# Mutating a nanobody against an Oncorhynchus CARD domain-containing protein

The target, a CARD domain-containing protein from Oncorhynchus: LAVDQLRFVRPKFVENVTEPTIKRLLDGLLQKKVVNDDEKDSVNVIAERADKARAIIDMVLKKGINACLILKTLLCEFDPFFFSDLCLS

The starting nanobody, numbered sequentially along its chain: QVQLVESGGGLVQAGGSLRLSCTASGYIGKFNLLAWYRQAPGKERELVAAIDKGGTTKYADSVKGRFTISRDNTKNTVSLQMDSLKPEDTAVYYCNAILLRRELPIIDLFWGQGTQVTVSS

Predicted structure:
Amino acid sequence: LAVDQLRFVRPKFVENVTEPTIKRLLDGLLQKKVVNDDEKDSVNVIAERADKARAIIDMVLKKGINACLILKTLLCEFDPFFFSDLCLS
Amino acid sequence: QVQLVESGGGLVQAGGSLRLSCTASGYIGKFNLLAWYRQAPGKERELVAAIDKGGTTKYADSVKGRFTISRDNTKNTVSLQMDSLKPEDTAVYYCNAILLRRELPIIDLFWGQGTQVTVSS
């Protein structure tokens, strides 16, 4: 469910996630050990907001169900309004 | 085990007002987000208004300036004041609450049963 839901909402996530939320998500993913420092650095060098968003969600989707659950909880924590619009509408 | 119960729906003429109320059992002061959604026949459910722990609010563009969300943690209620109602506001309105559990990556979602709002022209 978590993987399927994230895959379903991927277009809206990419289009609408803000740069501040991306920064918080990366920090949270590192803290929860979903990503390592090299992976975080690989996203940080990307110039375009939408490409950063693609890199994050695709990296998490490849890491499986627990990673996807962690991303959802981080999104809900850091941007609950976006989480509600993205995942509950 | 949290239950959400909506009240205050009904039939109203265009230009009128209604106040929806949602009463929670249990954990109201710990919710990360409280929200109202609506769903009209044949349409997808949409977020109408939300309020977070800190009191920050967000509204759908279609209701800004007409609807006001508020909460009362002592009465375990979240309310939606709906003014200047239009026929297009006709929908079932649902109360929603989100609780993040810090021990696990779990998001608890609670939904009310819905209350009908009908705005006649």

All structures and outcomes here come from computational predictions of the complex, not from measurements.

## T57→W and I98→W

The binder's T57 (CDR2) grazes target F81, while its I98 (CDR3) rests against target F83 and L88. What happens when both become tryptophan?

The candidate badly underperforms the starting design in silico and cannot be placed reliably. Crowding is plausible, though either mutation could be responsible. The starting design remains the parent, the best design so far.

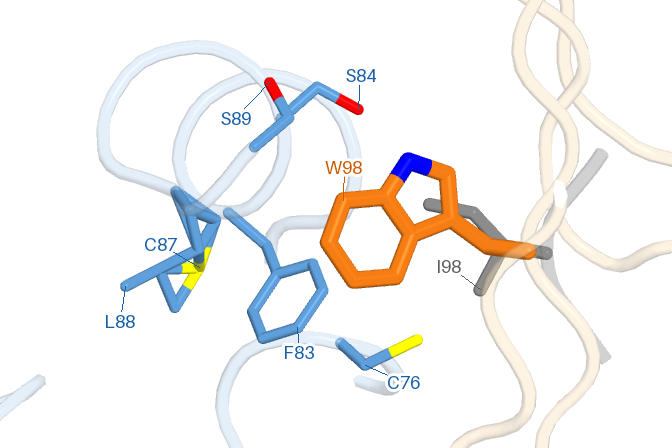
I98→W near target F83 and L88, with the old side chain gray, the new one orange and target residues blue. Here and below, any dashes link polar atoms that lie close in one sampled model; the text counts only contacts that most of the models share.

## N96→D

N96, in the binder's CDR3, only brushes target L88. How does aspartate fare there?

It underperforms severely in silico and is dropped. No dependable binding mode emerges, perhaps because a negative charge is costly beside a hydrophobic surface.

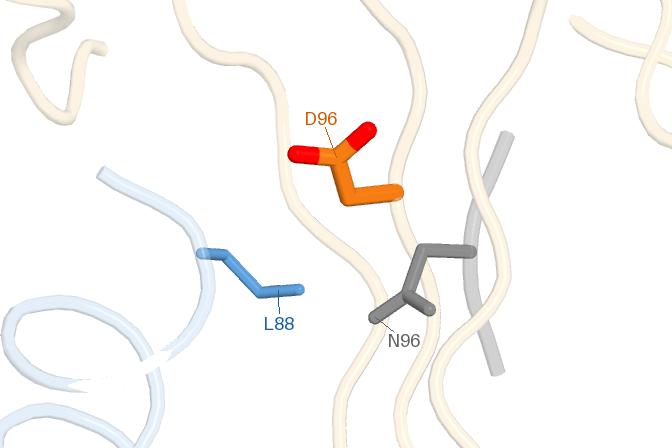
N96→D beside target L88.

## T56→E and L100→Y

Binder T56 (CDR2) lies against target F81, and binder L100 (CDR3) against target T73 and E77. What do larger, polar replacements do?

The candidate ties with the parent in silico, so the parent stays. Both positions keep their partners, and Y100 adds a hydrogen bond to E77 without evident net benefit.

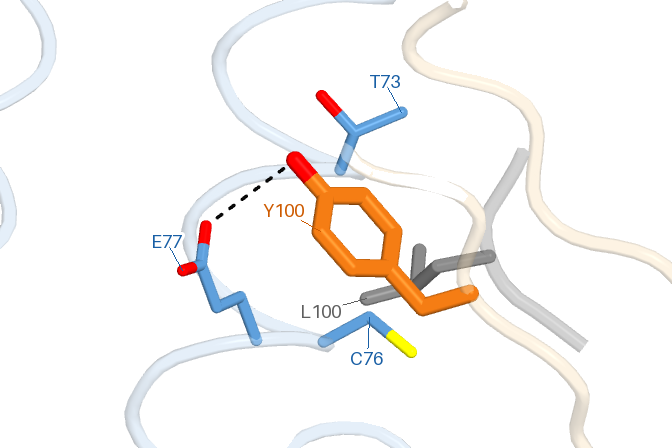
L100→Y with target T73, C76 and E77.

## T57→L and N96→L

Binder T57 and N96 lightly touch target F81 and L88, respectively. Does leucine at both make a difference?

Performance is essentially unchanged in silico, and neither is kept. Both contacts remain faint. The binder's framework residues Y37 and R45 lose hydrogen bonds to the target backbone at S84 and L88, and its I98 leaves L88, with no apparent net cost.

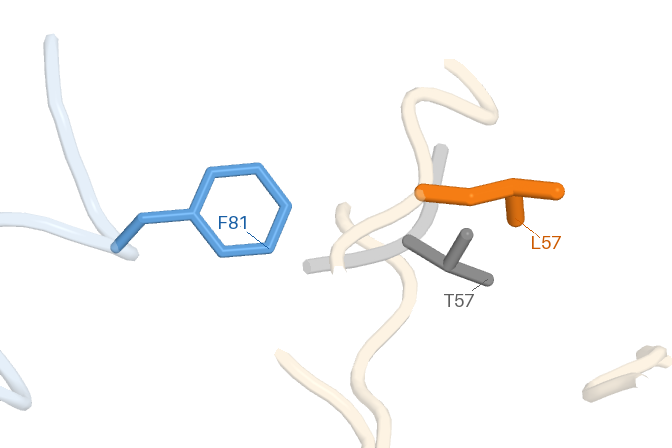
T57→L beside target F81.

## L33→F and I98→K

Binder L33 (CDR1) sits on target P80 and F81, and binder I98 on target F83 and L88. How do a ring and a positive charge fare?

This rejected candidate underperforms by a wide margin in silico. Its placement is uncertain. Burying lysine among hydrophobic residues is a likely cost, but F33 may contribute.

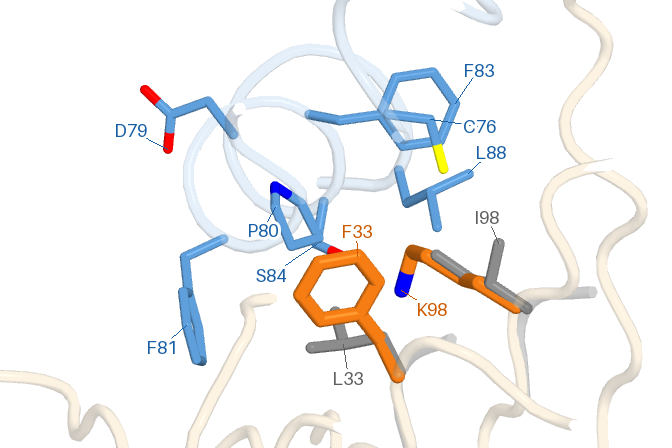
L33→F and I98→K, overlaid on the parent's pose, near target P80, F81, F83 and L88.

## L33→I, L100→F and L109→I

Binder L33 meets target P80 and F81, L100 meets target T73 and E77, and L109 (CDR3) meets target L88. What follows from reshaping all three?

The candidate underperforms in silico and is set aside. Hydrophobicity is preserved, so shape may matter, but without a reliable pose the cause stays open.

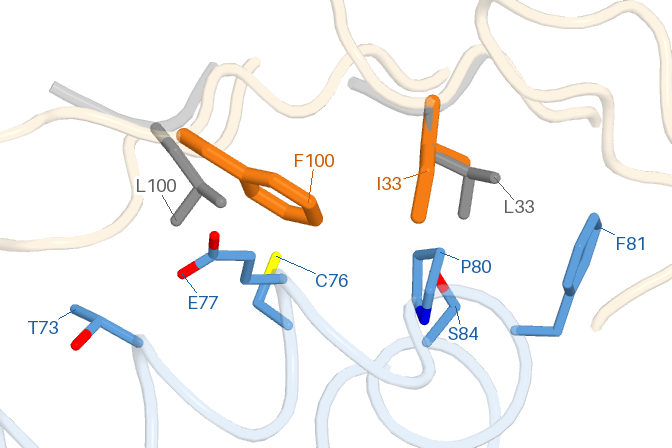
L100→F and L33→I, overlaid on the parent's pose, near target T73, E77, P80 and F81.

## D52→R, T56→Y and N96→V

Binder D52 (CDR2) and T56 flank target F81, while binder N96 skims target L88. What does this trio change?

In silico it is level with the parent, which stays. R52 also reaches target P80, Y56 and V96 keep the old contacts, and binder K58 gains a salt bridge with target D85. Extra contacts need not improve predicted binding.

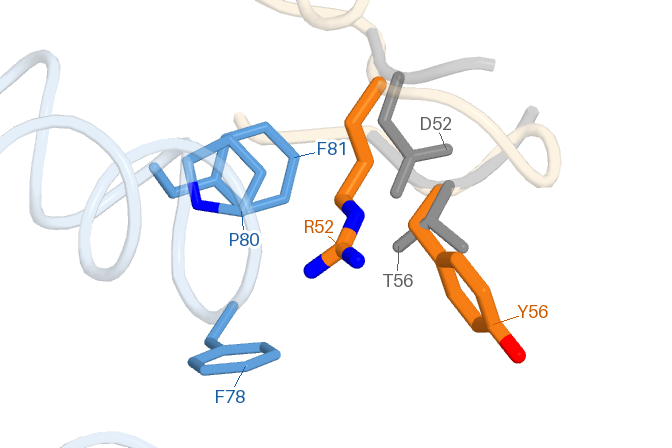
D52→R and T56→Y with target F78, P80 and F81.

## A50→H

The binder's small A50 (CDR2) lies against target F81. How does histidine compare?

It underperforms drastically in silico and is discarded. The complex becomes uncertain, suggesting that F81 leaves little room for a larger, polar ring.

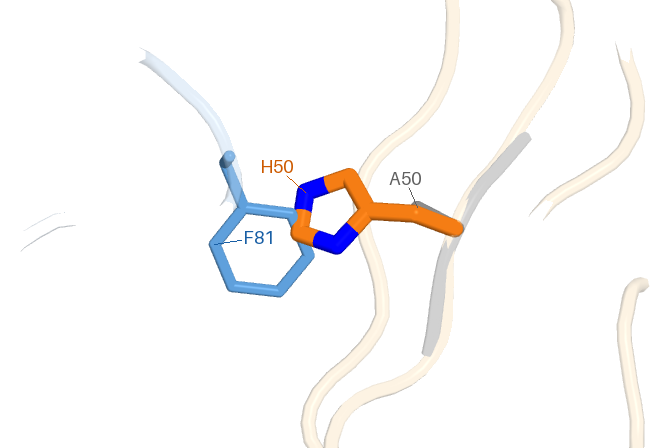
A50→H, overlaid on the parent's pose, beside target F81.

## A50→L and I98→W

Binder A50 touches target F81, and binder I98 touches target F83 and L88. What if both grow but stay hydrophobic?

The pair heavily underperforms in silico, leaving the parent in place. No convincing pose appears. Excess bulk would fit the earlier results at both positions, though neither mutation is isolated.

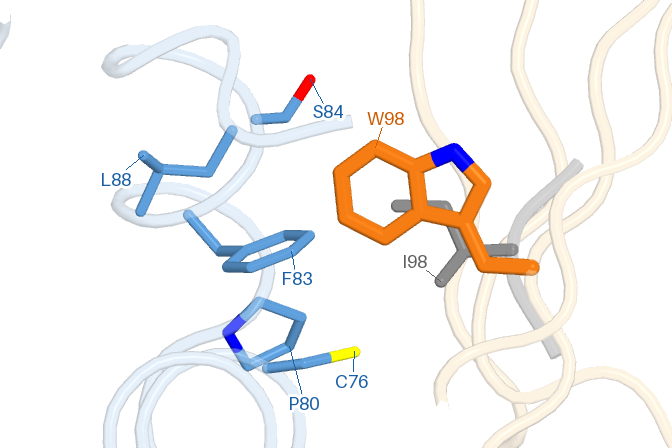
I98→W near target C76, F83 and L88.

## D52→L and L109→I

Binder D52 contacts target F81, and binder L109 contacts target L88. What comes of removing one's charge and moving the other's branch?

The candidate outperforms the parent in silico and replaces it. L52 covers target P80 and F81, while I109 shifts to target S89. Binder Y37 trades L88 for packing against target S84 and C87, and binder E44 meets target F8, although binder L33 loses F81 and R45 loses its hydrogen bond. Leucine plausibly suits the nonpolar P80 and F81 better than aspartate, but the mutations share the credit.

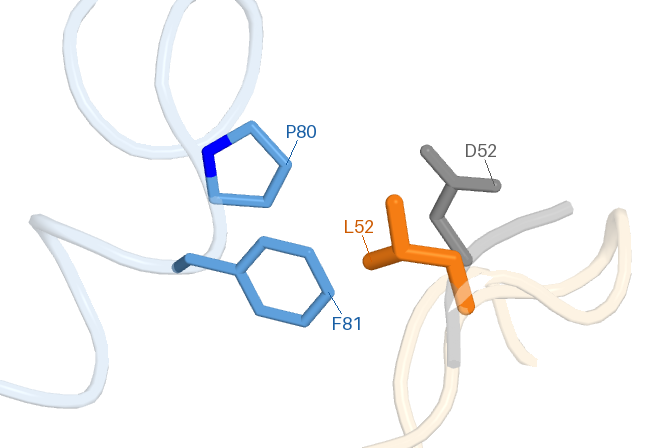
D52→L with target P80 and F81.

## I98→V

In this parent, binder I98 rests against target C76 and F83. What does removing one carbon do?

Valine outperforms isoleucine in silico and is carried forward. V98 only grazes target C76, F83 and S89, while binder L33 moves from target P80 to F83. The smaller residue may let its neighbors settle, but the contacts offer no clear explanation.

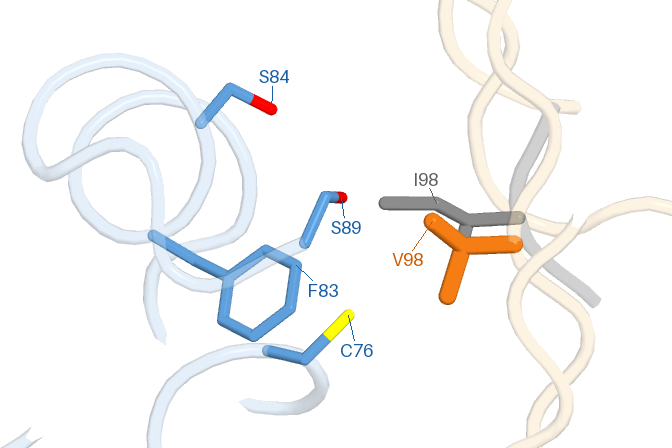
I98→V with target C76, F83, S84 and S89.

## T56→A, V98→I and P105→L

Binder T56 contacts target F81, V98 grazes target C76, F83 and S89, and P105 (CDR3) now just brushes target L69 and I70. How does this combination fare?

It outperforms in silico and becomes the parent. A56 keeps F81, I98 engages F83 and L88, and L105 settles against L69, I70 and target T73. Binder L33 returns to target P80 and F81, and binder Y37 hydrogen-bonds to target S84's side chain instead of its backbone. Leucine's reach along this largely hydrophobic helix may help, though no mutation is isolated.

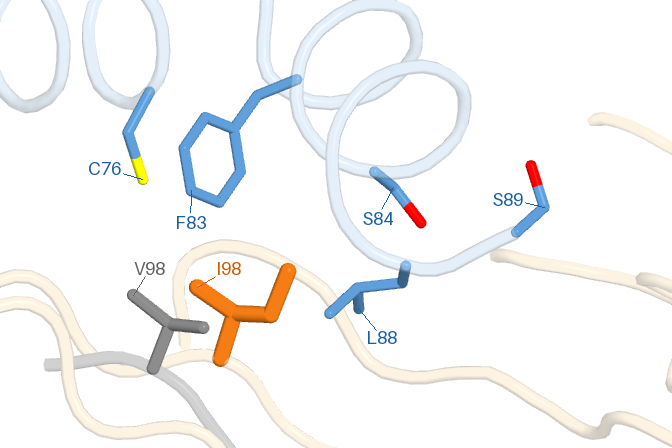
V98→I with target C76, F83 and L88.

## L52→G and I98→A

Binder L52 covers target P80 and F81, and binder I98 meets target F83 and L88. What happens when both shrink?

The candidate underperforms sharply in silico and is not kept. G52 scarcely reaches F81, A98 has no lasting contact, and binder W111 loses L88. Together the mutations probably strip away too much hydrophobic surface.

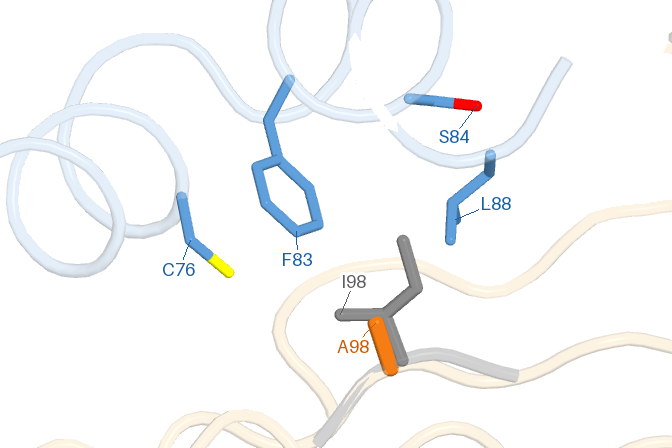
I98→A near target F83 and L88.

## L105→G

Binder L105 lies along target L69, I70 and T73. Does its side chain matter?

Glycine underperforms in silico, so leucine stays. Only a faint touch on T73 remains. This single mutation suggests that leucine's packing supports predicted binding, although glycine may also loosen the loop.

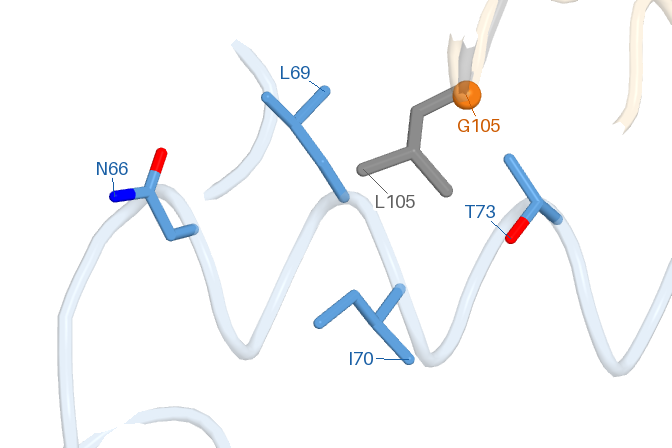
L105→G near target L69, I70 and T73.

## G29→S

G29, in the binder's CDR1, makes no lasting target contact. What does serine do there?

The two designs perform alike in silico, and the parent is retained. S29 also stays clear of the target, which probably explains the tie.

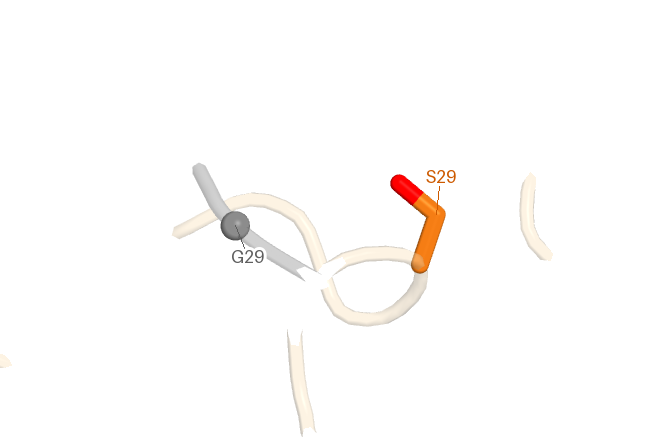
G29→S, with the parent overlaid on the new pose and no target residue close enough to draw.

## L33→F, T57→S and L100→Q

Binder L33 contacts target P80 and F81, T57 skims F81, and L100 contacts target T73 and E77. What is the effect of changing all three?

Compared with the parent, which stays, the candidate underperforms in silico. F33 adds target S84, and S57 still skims F81. Q100 hydrogen-bonds to T73's backbone and lies against target C76 and E77, but binder I107 loses T73. The polar gain may not repay disturbed packing, though the cause is unresolved.

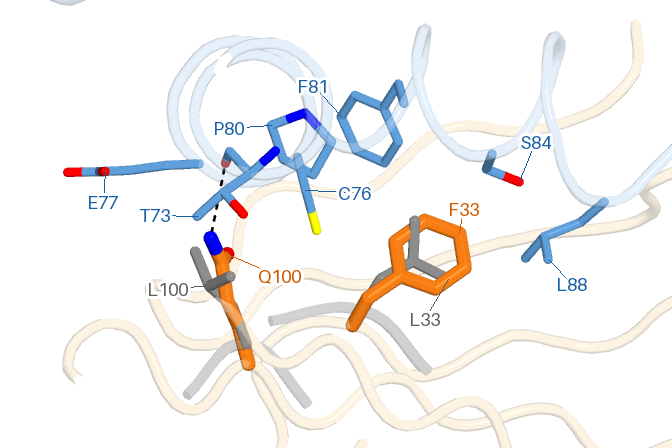
L33→F and L100→Q with target T73, E77, P80, F81 and S84.

## L105→F and I106→T

Binder L105 spans target L69, I70 and T73, while its neighbor I106 grazes T73. How do phenylalanine and threonine compare?

They underperform in silico and are rejected. F105 retains only I70, and T106 still grazes T73. A rigid ring may follow this helix less well than leucine, though T106 could contribute.

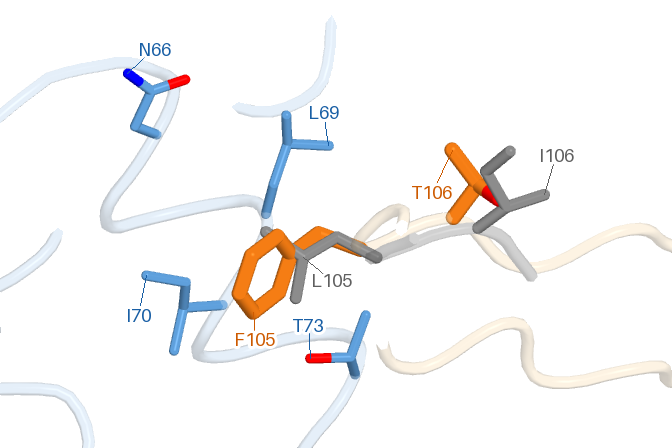
L105→F and I106→T near target L69, I70 and T73.

## The resulting design

The best design carries D52→L, T56→A, P105→L and L109→I. It far outperforms the starting nanobody in silico, with a confidently predicted interface.

Its sequence: QVQLVESGGGLVQAGGSLRLSCTASGYIGKFNLLAWYRQAPGKERELVAAILKGGATKYADSVKGRFTISRDNTKNTVSLQMDSLKPEDTAVYYCNAILLRRELLIIDIFWGQGTQVTVSS

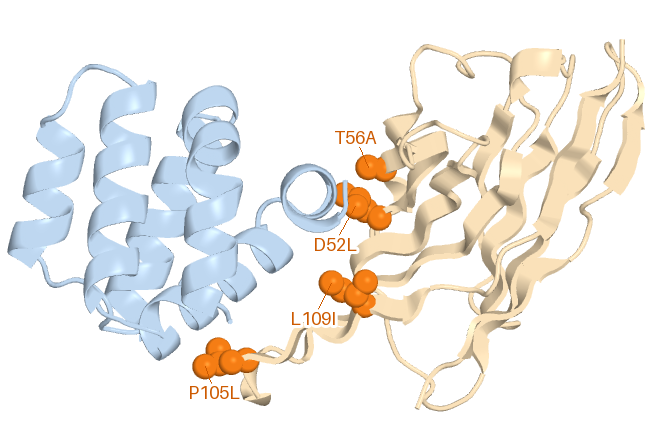
The final complex, with the target pale blue, the binder pale orange and side chains that differ from the start as orange spheres.

## What this target wants from a binder

The predictions favor compact hydrophobic side chains. Around target P80 and F81, these are binder L33, A50, L52 and A56, with K58 alongside. Position 50 appears to need a small residue, whereas 56 tolerates variety.

At target F83 and L88, they favor isoleucine or valine at binder position 98, with I109 and W111 also covering L88. Binder Y37 and R45 supply hydrogen bonds to target S84 and the L88 backbone.

Along the target helix from L69 to E77, they favor aliphatic residues at binder positions 100, 105 and 107, with leucine at 105 the best supported. Binder R102 forms a salt bridge with target E77, despite lying near the target's like-charged K32.

The predictions disfavor aspartate at binder position 96, histidine at 50 and glycine at 105. Tryptophan, lysine and alanine at 98 also look risky, though each appears only alongside another mutation. Added hydrogen bonds or salt bridges do not guarantee stronger predicted binding.